Mutating a minibinder against a DUF1993 domain-containing protein

The starting design is a 79-residue minibinder that lays a strand, a helix and several loops against a mostly helical face of its target, a DUF1993 domain-containing protein from Erythrobacteraceae. Every structure and binding outcome here is predicted, not measured.

Target: MNAKDLLVPTQRQMLGTLKGLLAKAAADPRGDALLSARLAEDMHPLSVQVRFLCNMVGEAMARIAGIEFTSSEDDPATIAAAQARVDETLMQLAEWENFKFVADDAAIELAIPNGMTFDMTAAEYVRDWSVPQFYFHTMAAYSILRKEGIEVGKADFVPYMMRYIRAPAS

Starting design: MLDEENYERILERDAGDYSLIVYRARKAKNLYPLELISKKTDEPYVVYSLYFTDEDEVIDTLKRLVAVIEAGLFSPGSL

Predicted structure:
């Protein structure tokens, strides 16, 4: 499985997961206040998890498909704005996946704001950095909502498994 | 539910306590959302969102889900 075939379906599937999580948050009487909920005082709230996930799509595509992308610094202020941002990100992903991707062995320089730099191949970048962080922040969003009493479980985290459901015998 | 400005509804089915809607994105190639909407309460809400790149695949998935729900075999809460 090449880097594109791991990255793009993962992004699409987990953004769909995030859409479902946000829909359940939107149905809760607390509404937009849920965007400020967090797992711990030193961990990012739900609004920031959404920003990170949407930014990570473009950040990965800039590195391995050469698209031009500037990460947003704005957090969604309402659940409707969060949903719209995820929707825009899904539409951007559908466009960007048609671009030419670098070879799996292409050199990637990952510079961290703290001053460290990692030298990787495109395949290593996707497998070891981008995809694991995508799951980390999706799980954070899931866990924040679960902690707040929103009824979410395994099926809400992997709704795309329904793609493989077997029809009953006729 | 996805907005009409950005998404066209191309297939809708009711099954058990769910409505299932397949959409086509108006502004993107090969993006077909499928939403499962719970009707167990007075205010229906989207429970699951799935994103496909192939129209035939998303329609086939909707049909299989309908058949499983109608057979009483759909139990996502016990995954």
């Amino acid at each position: 499985m090449n880097a594109k075939d791991l990255l793009v379906p993962t992004q699409r599937q987990m953004l769909g997961t995030l859409k479902g999580l946000l829909a359940k948050a939107a149905a809760d009487p607390r509404g937009d206040a849920l965007l400020s909920a967090r797992l711990a005082e030193d961990m990012h709230p739900l609004s920031v998890q959404v920003r990170f996930l949407c930014n990570m799509v473009g950040e990965a595509m800039a590195r391995i498909a050469g698209i031009e992308f500037t990460s947003s610094e704005d957090d969604p202020a309402t659940i409707a704005a969060a949903q719209a941002r995820v929707d825009e990100t899904l539409m951007q992903l559908a466009e960007w996946e048609n671009f030419k991707f670098v070879a799996d062995d292409a050199a990637i320089e990952l510079a961290i704001p703290n001053g460290m730099t990692f030298d990787m191949t495109a395949a290593e970048y996707v497998r070891d950095w981008s995809v694991p962080q995508f799951y980390f922040h999706t799980m954070a969003a899931y866990s924040i909502l679960r902690k707040e009493g929103i009824e979410v479980g395994k099926a809400d985290f992997v709704p795309y498994m329904m793609r493989y459901i077997r029809a009953p015998a006729s | 539910m996805l907005d009409e400005e950005n998404y066209e509804r191309i297939l809708e089915r009711d099954a058990g306590d769910y409505s299932l809607i397949v959409y086509r994105a108006r502004k993107a190639k090969n993006l077909y959302p499928l939403e499962l909407i719970s009707k167990k309460t007075d205010e229906p809400y989207v429970v699951y969102s799935l994103y496909f790149t192939d129209e035939d695949e998303v329609i086939d998935t909707l049909k299989r889900l309908v058949a499983v729900i109608e057979a009483g075999l759909f139990s996502p809460g016990s995954l």

The binder's fourth strand runs through the middle of the interface, with Y48, L50 and F52 on the target's A155–R163 stretch and Y51 against target R12, G16, K19 and L90. On one flank, the binder's helix follows target M162 to P168, and its E57 forms a salt bridge with target R163. On the other, binder Y7, A28 and L31 meet the target helix bearing D87 and M91. Mutations are all in the binder, and each mutant is compared with the parent sequence, meaning the best design so far.

1. Incorporating L50A is predicted to reduce affinity sharply. In the parent sequence, this fourth-strand leucine rests against target P159, Y160 and M162, and with alanine the binder can no longer be placed reliably. A methyl group is probably too small to cover that hydrophobic patch.

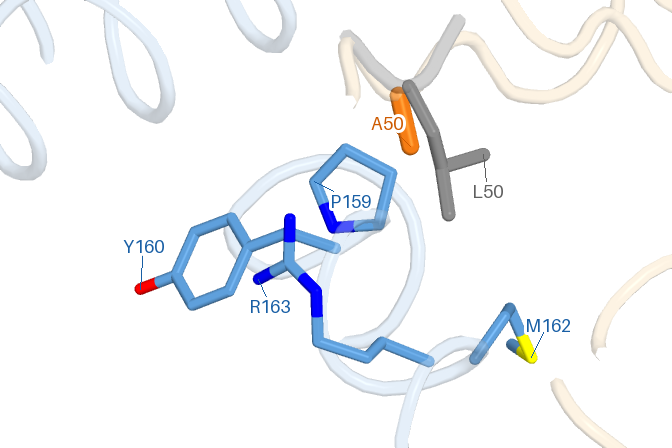
L50A beside target P159, Y160, M162 and R163, with the old side chain gray, the new one orange and target residues blue. The close-ups each come from a single predicted structure, whose polar contacts are dashed; the text counts only contacts that most of the models share.

2. V68Y merits a look, because it greatly impairs predicted binding. The valine sits on the binder's helix against target I165, whereas the mutant has no convincing docked arrangement. The space may suit a compact side chain better than a long phenolic one.

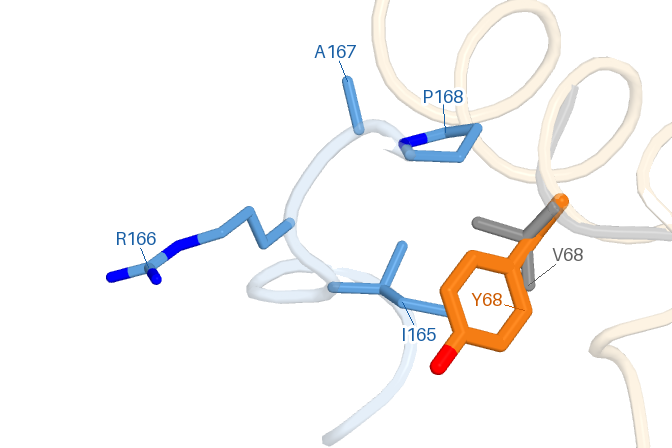
V68Y near target I165, R166, A167 and P168.

3. In the calculations, A28S/Y45W/L65E is predicted to weaken binding. Originally, loop residue A28 touches target M91, strand residue Y45 meets target K24 and A27, and helix residue L65 covers target M162 and I165. The mutant's placement is uncertain. A charge beside nonpolar side chains could be costly, but the three effects cannot be separated.

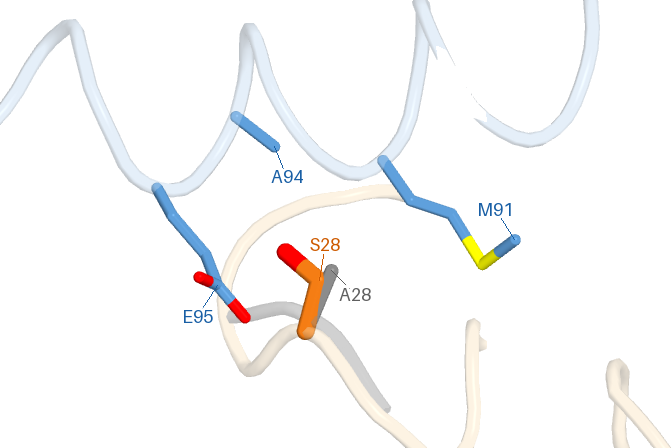
A28S near target M91, A94 and E95.

4. If Y48G is tested, it is expected to fall behind the parent sequence. The tyrosine reaches from the fourth strand across target A155, D156, P159 and M162, while glycine only grazes P159. Losing that buried surface seems to matter in this background.

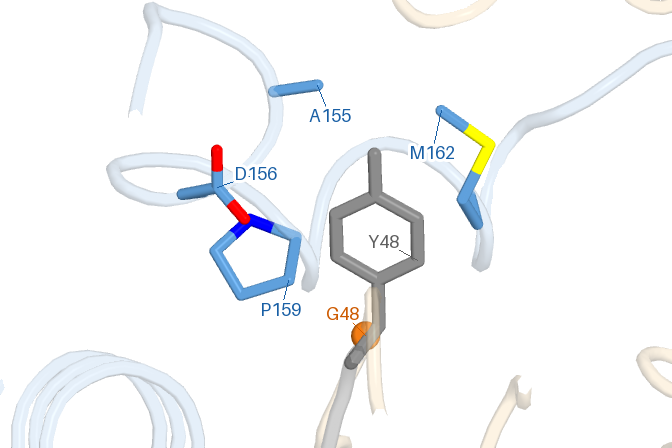
Y48G with target A155, D156, P159 and M162.

5. The K29I/V47D/F74V mutant is predicted to bind less avidly than the parent sequence. On the fourth strand, D47 gains a salt bridge and a backbone hydrogen bond to target K24, but also approaches the like-charged target D156. In the loops, I29 loses the lysine's marginal contacts, and V74 gives up most of the phenylalanine's packing against target M162 and I165. Repulsion or lost packing may outweigh the new bonds.

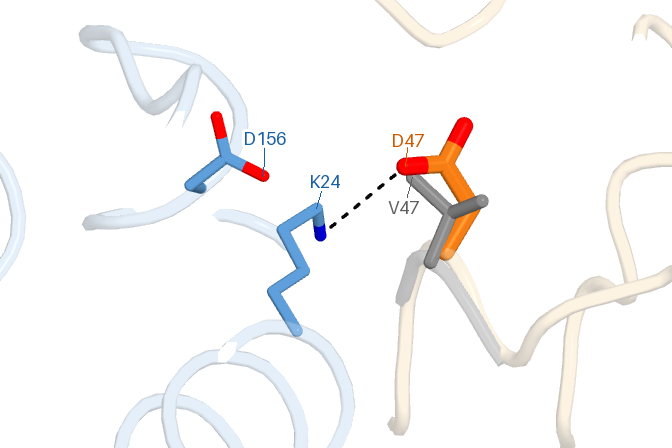
V47D with target K24 and D156.

6. Incorporating S49I/Y51I/L73E is expected to boost affinity. On the fourth strand, I49 settles against target K19 and G20, which serine only brushes, while I51 keeps target R12, G16 and L90 but releases K19. Loop position 73 stays at the fringe of target P168. Elsewhere, binder L2 gains target K19, and binder N6 and Y7 gain target M91, though binder F74 loses its packing. A more hydrophobic strand plausibly helps, but no mutation is isolated. All three enter the parent sequence.

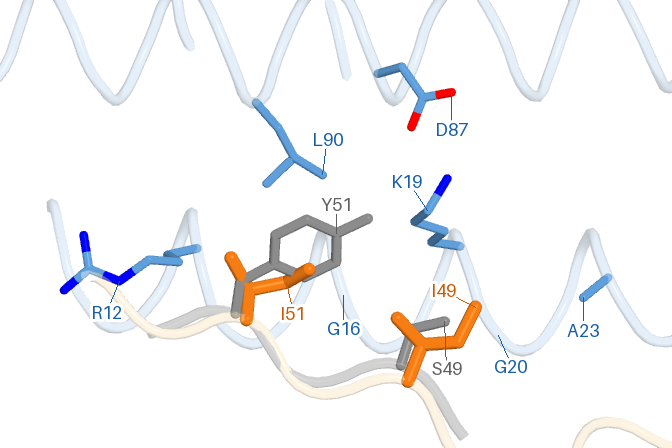
S49I and Y51I among target R12, G16, K19, G20 and L90.

7. Y45E/V46M/F52E deserves attention, because it severely impairs modelled binding. In the parent sequence, these fourth-strand residues contact target K24, A23 and R163 respectively, and Y45 also hydrogen-bonds to the backbone of target E151. Glutamates might seem natural partners for lysine and arginine, yet no dependable binding mode emerges. Removing two aromatic rings may cost more than charge pairing returns, although the methionine could also contribute.

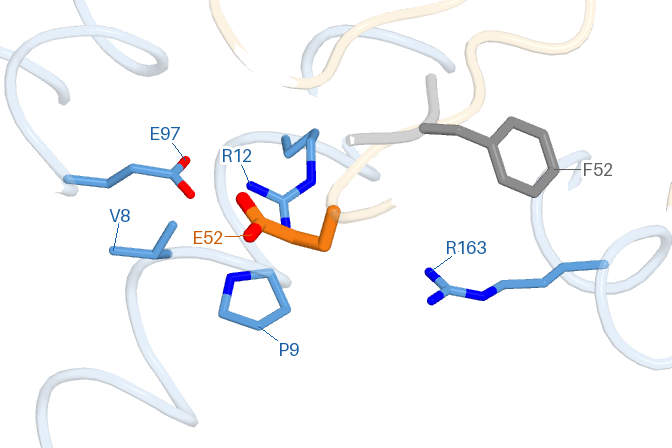
F52E, laid onto the earlier design's pose, near target V8, P9, R12, E97 and R163.

8. In the computational screen, F52Q is predicted to weaken binding greatly. Glutamine still lies against target R163, but contacts shift along the strand. Binder P44 and Y45 make new hydrogen bonds, while V46 leaves target A23 and Y48 leaves target A155 and P159. The flat ring against the arginine may help seat the whole strand.

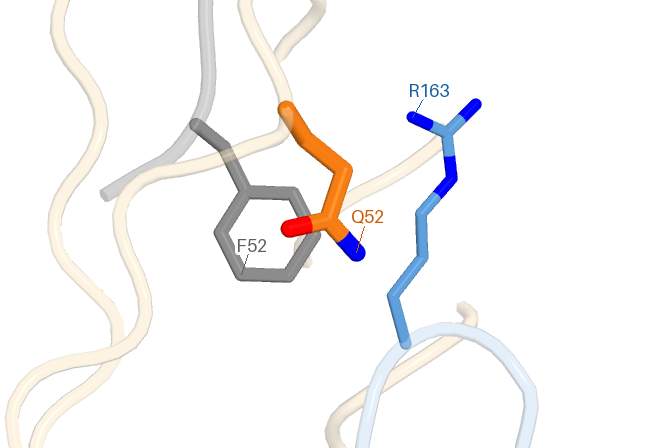
F52Q against target R163.

9. If Y7W/V46E/Y48G is tested, it is predicted to trail the parent sequence. On the first strand, W7 preserves the hydrogen bond to target D87 and adds contact with target K19. However, E46 loses target A23, and G48 retains only glancing contacts around target P159. Thinner packing along the fourth strand is a plausible cause, though the blame cannot be assigned to one mutation.

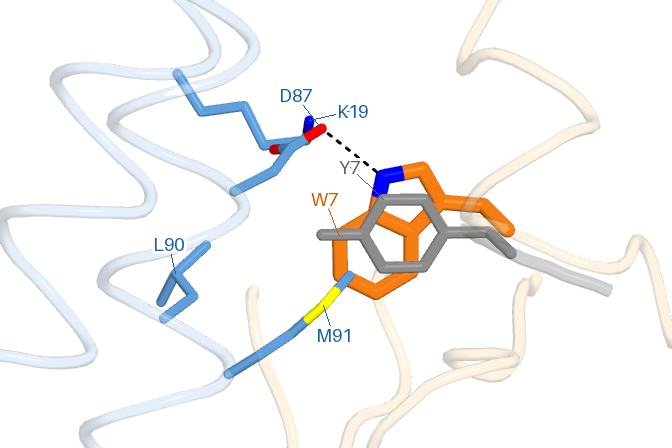
Y7W with target K19, D87, L90 and M91.

10. The L65Q mutant is expected to bind about as well as the parent sequence. Glutamine keeps this helix position in contact with target M162 and lets go of I165. Its methylenes apparently substitute adequately for leucine, so some polarity is tolerated here. The parent sequence keeps L65.

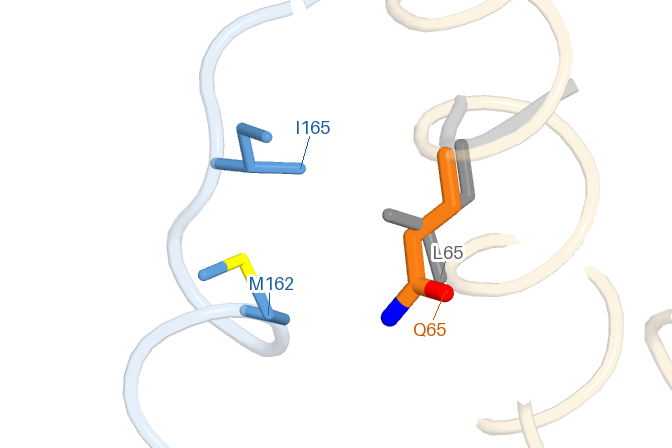
L65Q beside target M162 and I165.

11. Incorporating Y7W alone is predicted to raise affinity. Like tyrosine, tryptophan hydrogen-bonds to target D87 and lies against D87 and M91, while binder K27 slips off that methionine. The contacts do not explain the gain, though the broader indole may cover the same surface more fully. W7 is carried forward, and the loss in mutant 9 now appears to come from its companions.

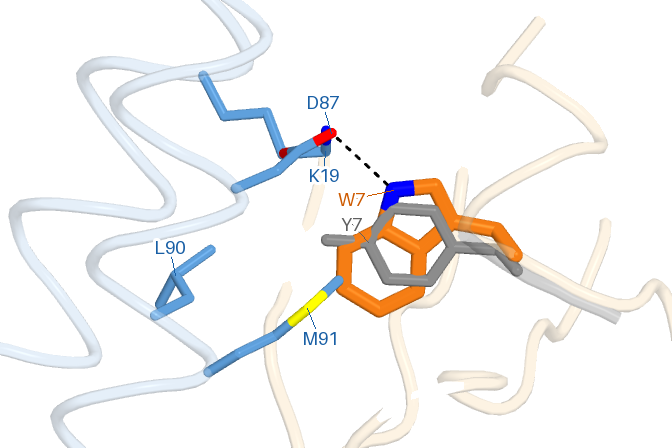
Y7W beside target K19, D87, L90 and M91.

12. N6Y is worth a look, because it improves predicted binding. The loop asparagine touches only target M91, whereas tyrosine extends over target A84, D87, E88 and M91 and hydrogen-bonds to E88. Binder W7 also gains target L90, and binder A25 gains target M91. A ring with a polar tip seems well matched to this partly acidic, partly nonpolar helix face. Y6 joins the parent sequence.

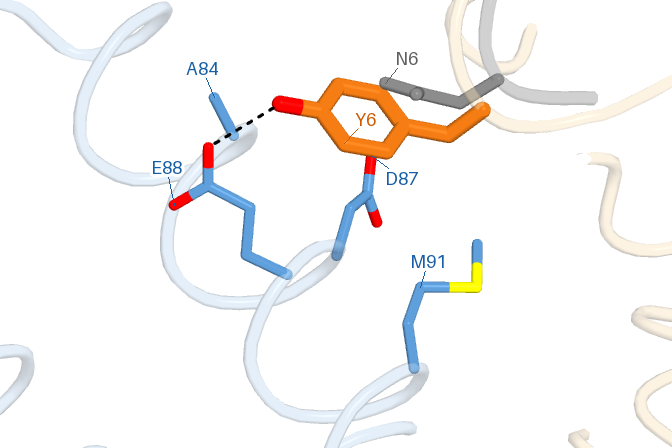
N6Y with target A84, D87, E88 and M91.

13. In the calculations, L65P is predicted to weaken binding. Proline keeps target I165 but loses M162, and neighbouring binder R64 shifts its packing from target A167 to I165. Since glutamine is tolerated here, the likely problem is the backbone: proline lacks the amide hydrogen that a helix uses and can distort it.

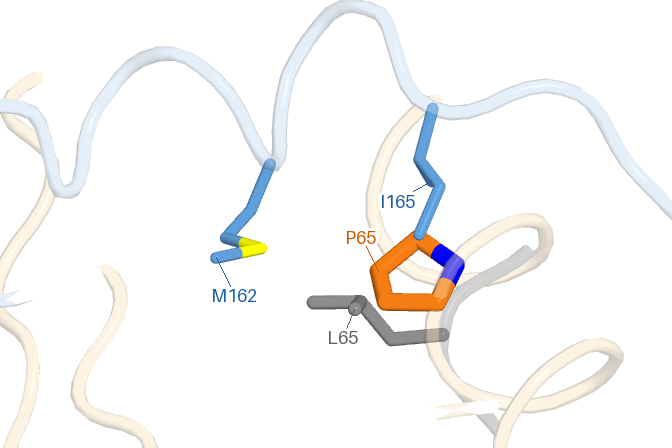
L65P beside target M162 and I165.

14. If I51S/A67R/V68A is tested, it is expected to come out far behind the parent sequence. On the strand, S51 retains target R12 but loses G16 and L90. On the helix, A68 scarcely reaches target I165, while R67 adds contact with target A167 and a hydrogen bond to the backbone of target P168. Shrinking two hydrophobic side chains probably outweighs those additions, though their separate costs are unknown.

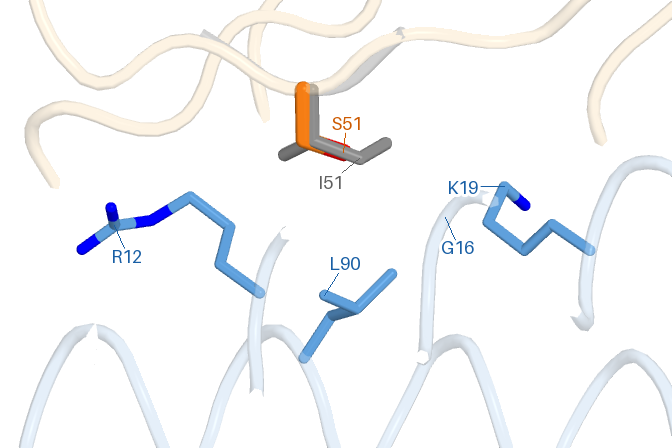
I51S near target R12, G16, K19 and L90.

15. The A25W/A28M/F52V mutant is predicted to bind far less avidly than the parent sequence. Both alanines originally touch target M91. W25, on the second strand, keeps that contact and adds target E95, but M28 loses it, and binder Y6 and W7 lose target A84 and L90 respectively. V52 still meets target R163. Crowding near target M91 may contribute, as may losing the ring at binder position 52, which would agree with F52Q.

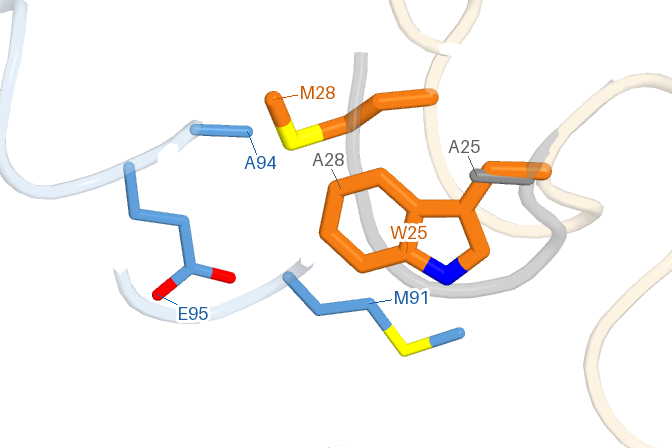
A25W and A28M near target M91, A94 and E95.

16. Incorporating Y48G into the present parent sequence is predicted to leave affinity about the same. As in mutant 4, packing against target A155, P159 and M162 dwindles to a light touch on P159, so the local contacts do not explain the different outcome. Perhaps the mutations acquired since then make this tyrosine dispensable. The parent sequence keeps Y48.

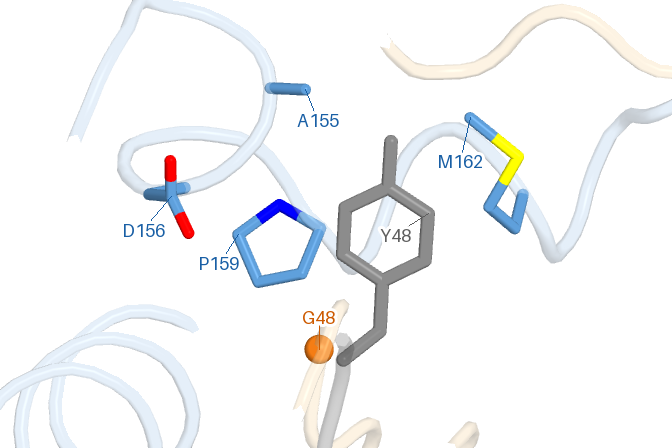
Y48G near target A155, D156, P159 and M162.

The best design overall is mutant 12, which carries N6Y/Y7W/S49I/Y51I/L73E. It is predicted to bind far better than the starting design, and its interface is modelled with confidence.

Final design: MLDEEYWERILERDAGDYSLIVYRARKAKNLYPLELISKKTDEPYVVYILIFTDEDEVIDTLKRLVAVIEAGEFSPGSL

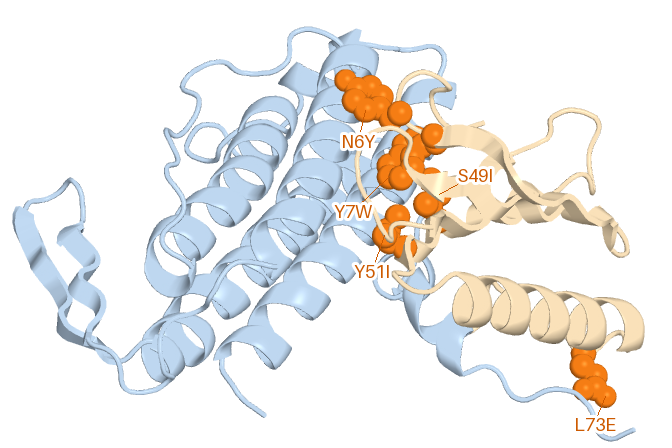
The final complex, with the target pale blue, the binder pale orange and side chains that differ from the start as orange spheres.

Against this target, the predictions favor a hydrophobic central strand: leucine at binder position 50 for the target's P159, Y160 and M162, phenylalanine at 52 against target R163, and isoleucines at 49 and 51 along target R12 to G20, although those two are supported only by combined mutations. They also favor aromatics that can donate hydrogen bonds at binder positions 6 and 7, covering target M91 while engaging E88 and D87. On the binder's helix, a compact valine suits position 68 beside target I165.

There is some latitude at binder position 65, which accepts glutamine, and at 48, where the tyrosine matters in the starting design but appears dispensable in the final one. The predictions disfavor trimming L50, replacing the ring of F52, and placing tyrosine at 68 or proline at 65. More tentatively, they disfavor acidic residues along the fourth strand and bulky ones at 25 and 28. A new salt bridge or hydrogen bond does not rescue predicted binding in any of these mutants that also give up nonpolar packing.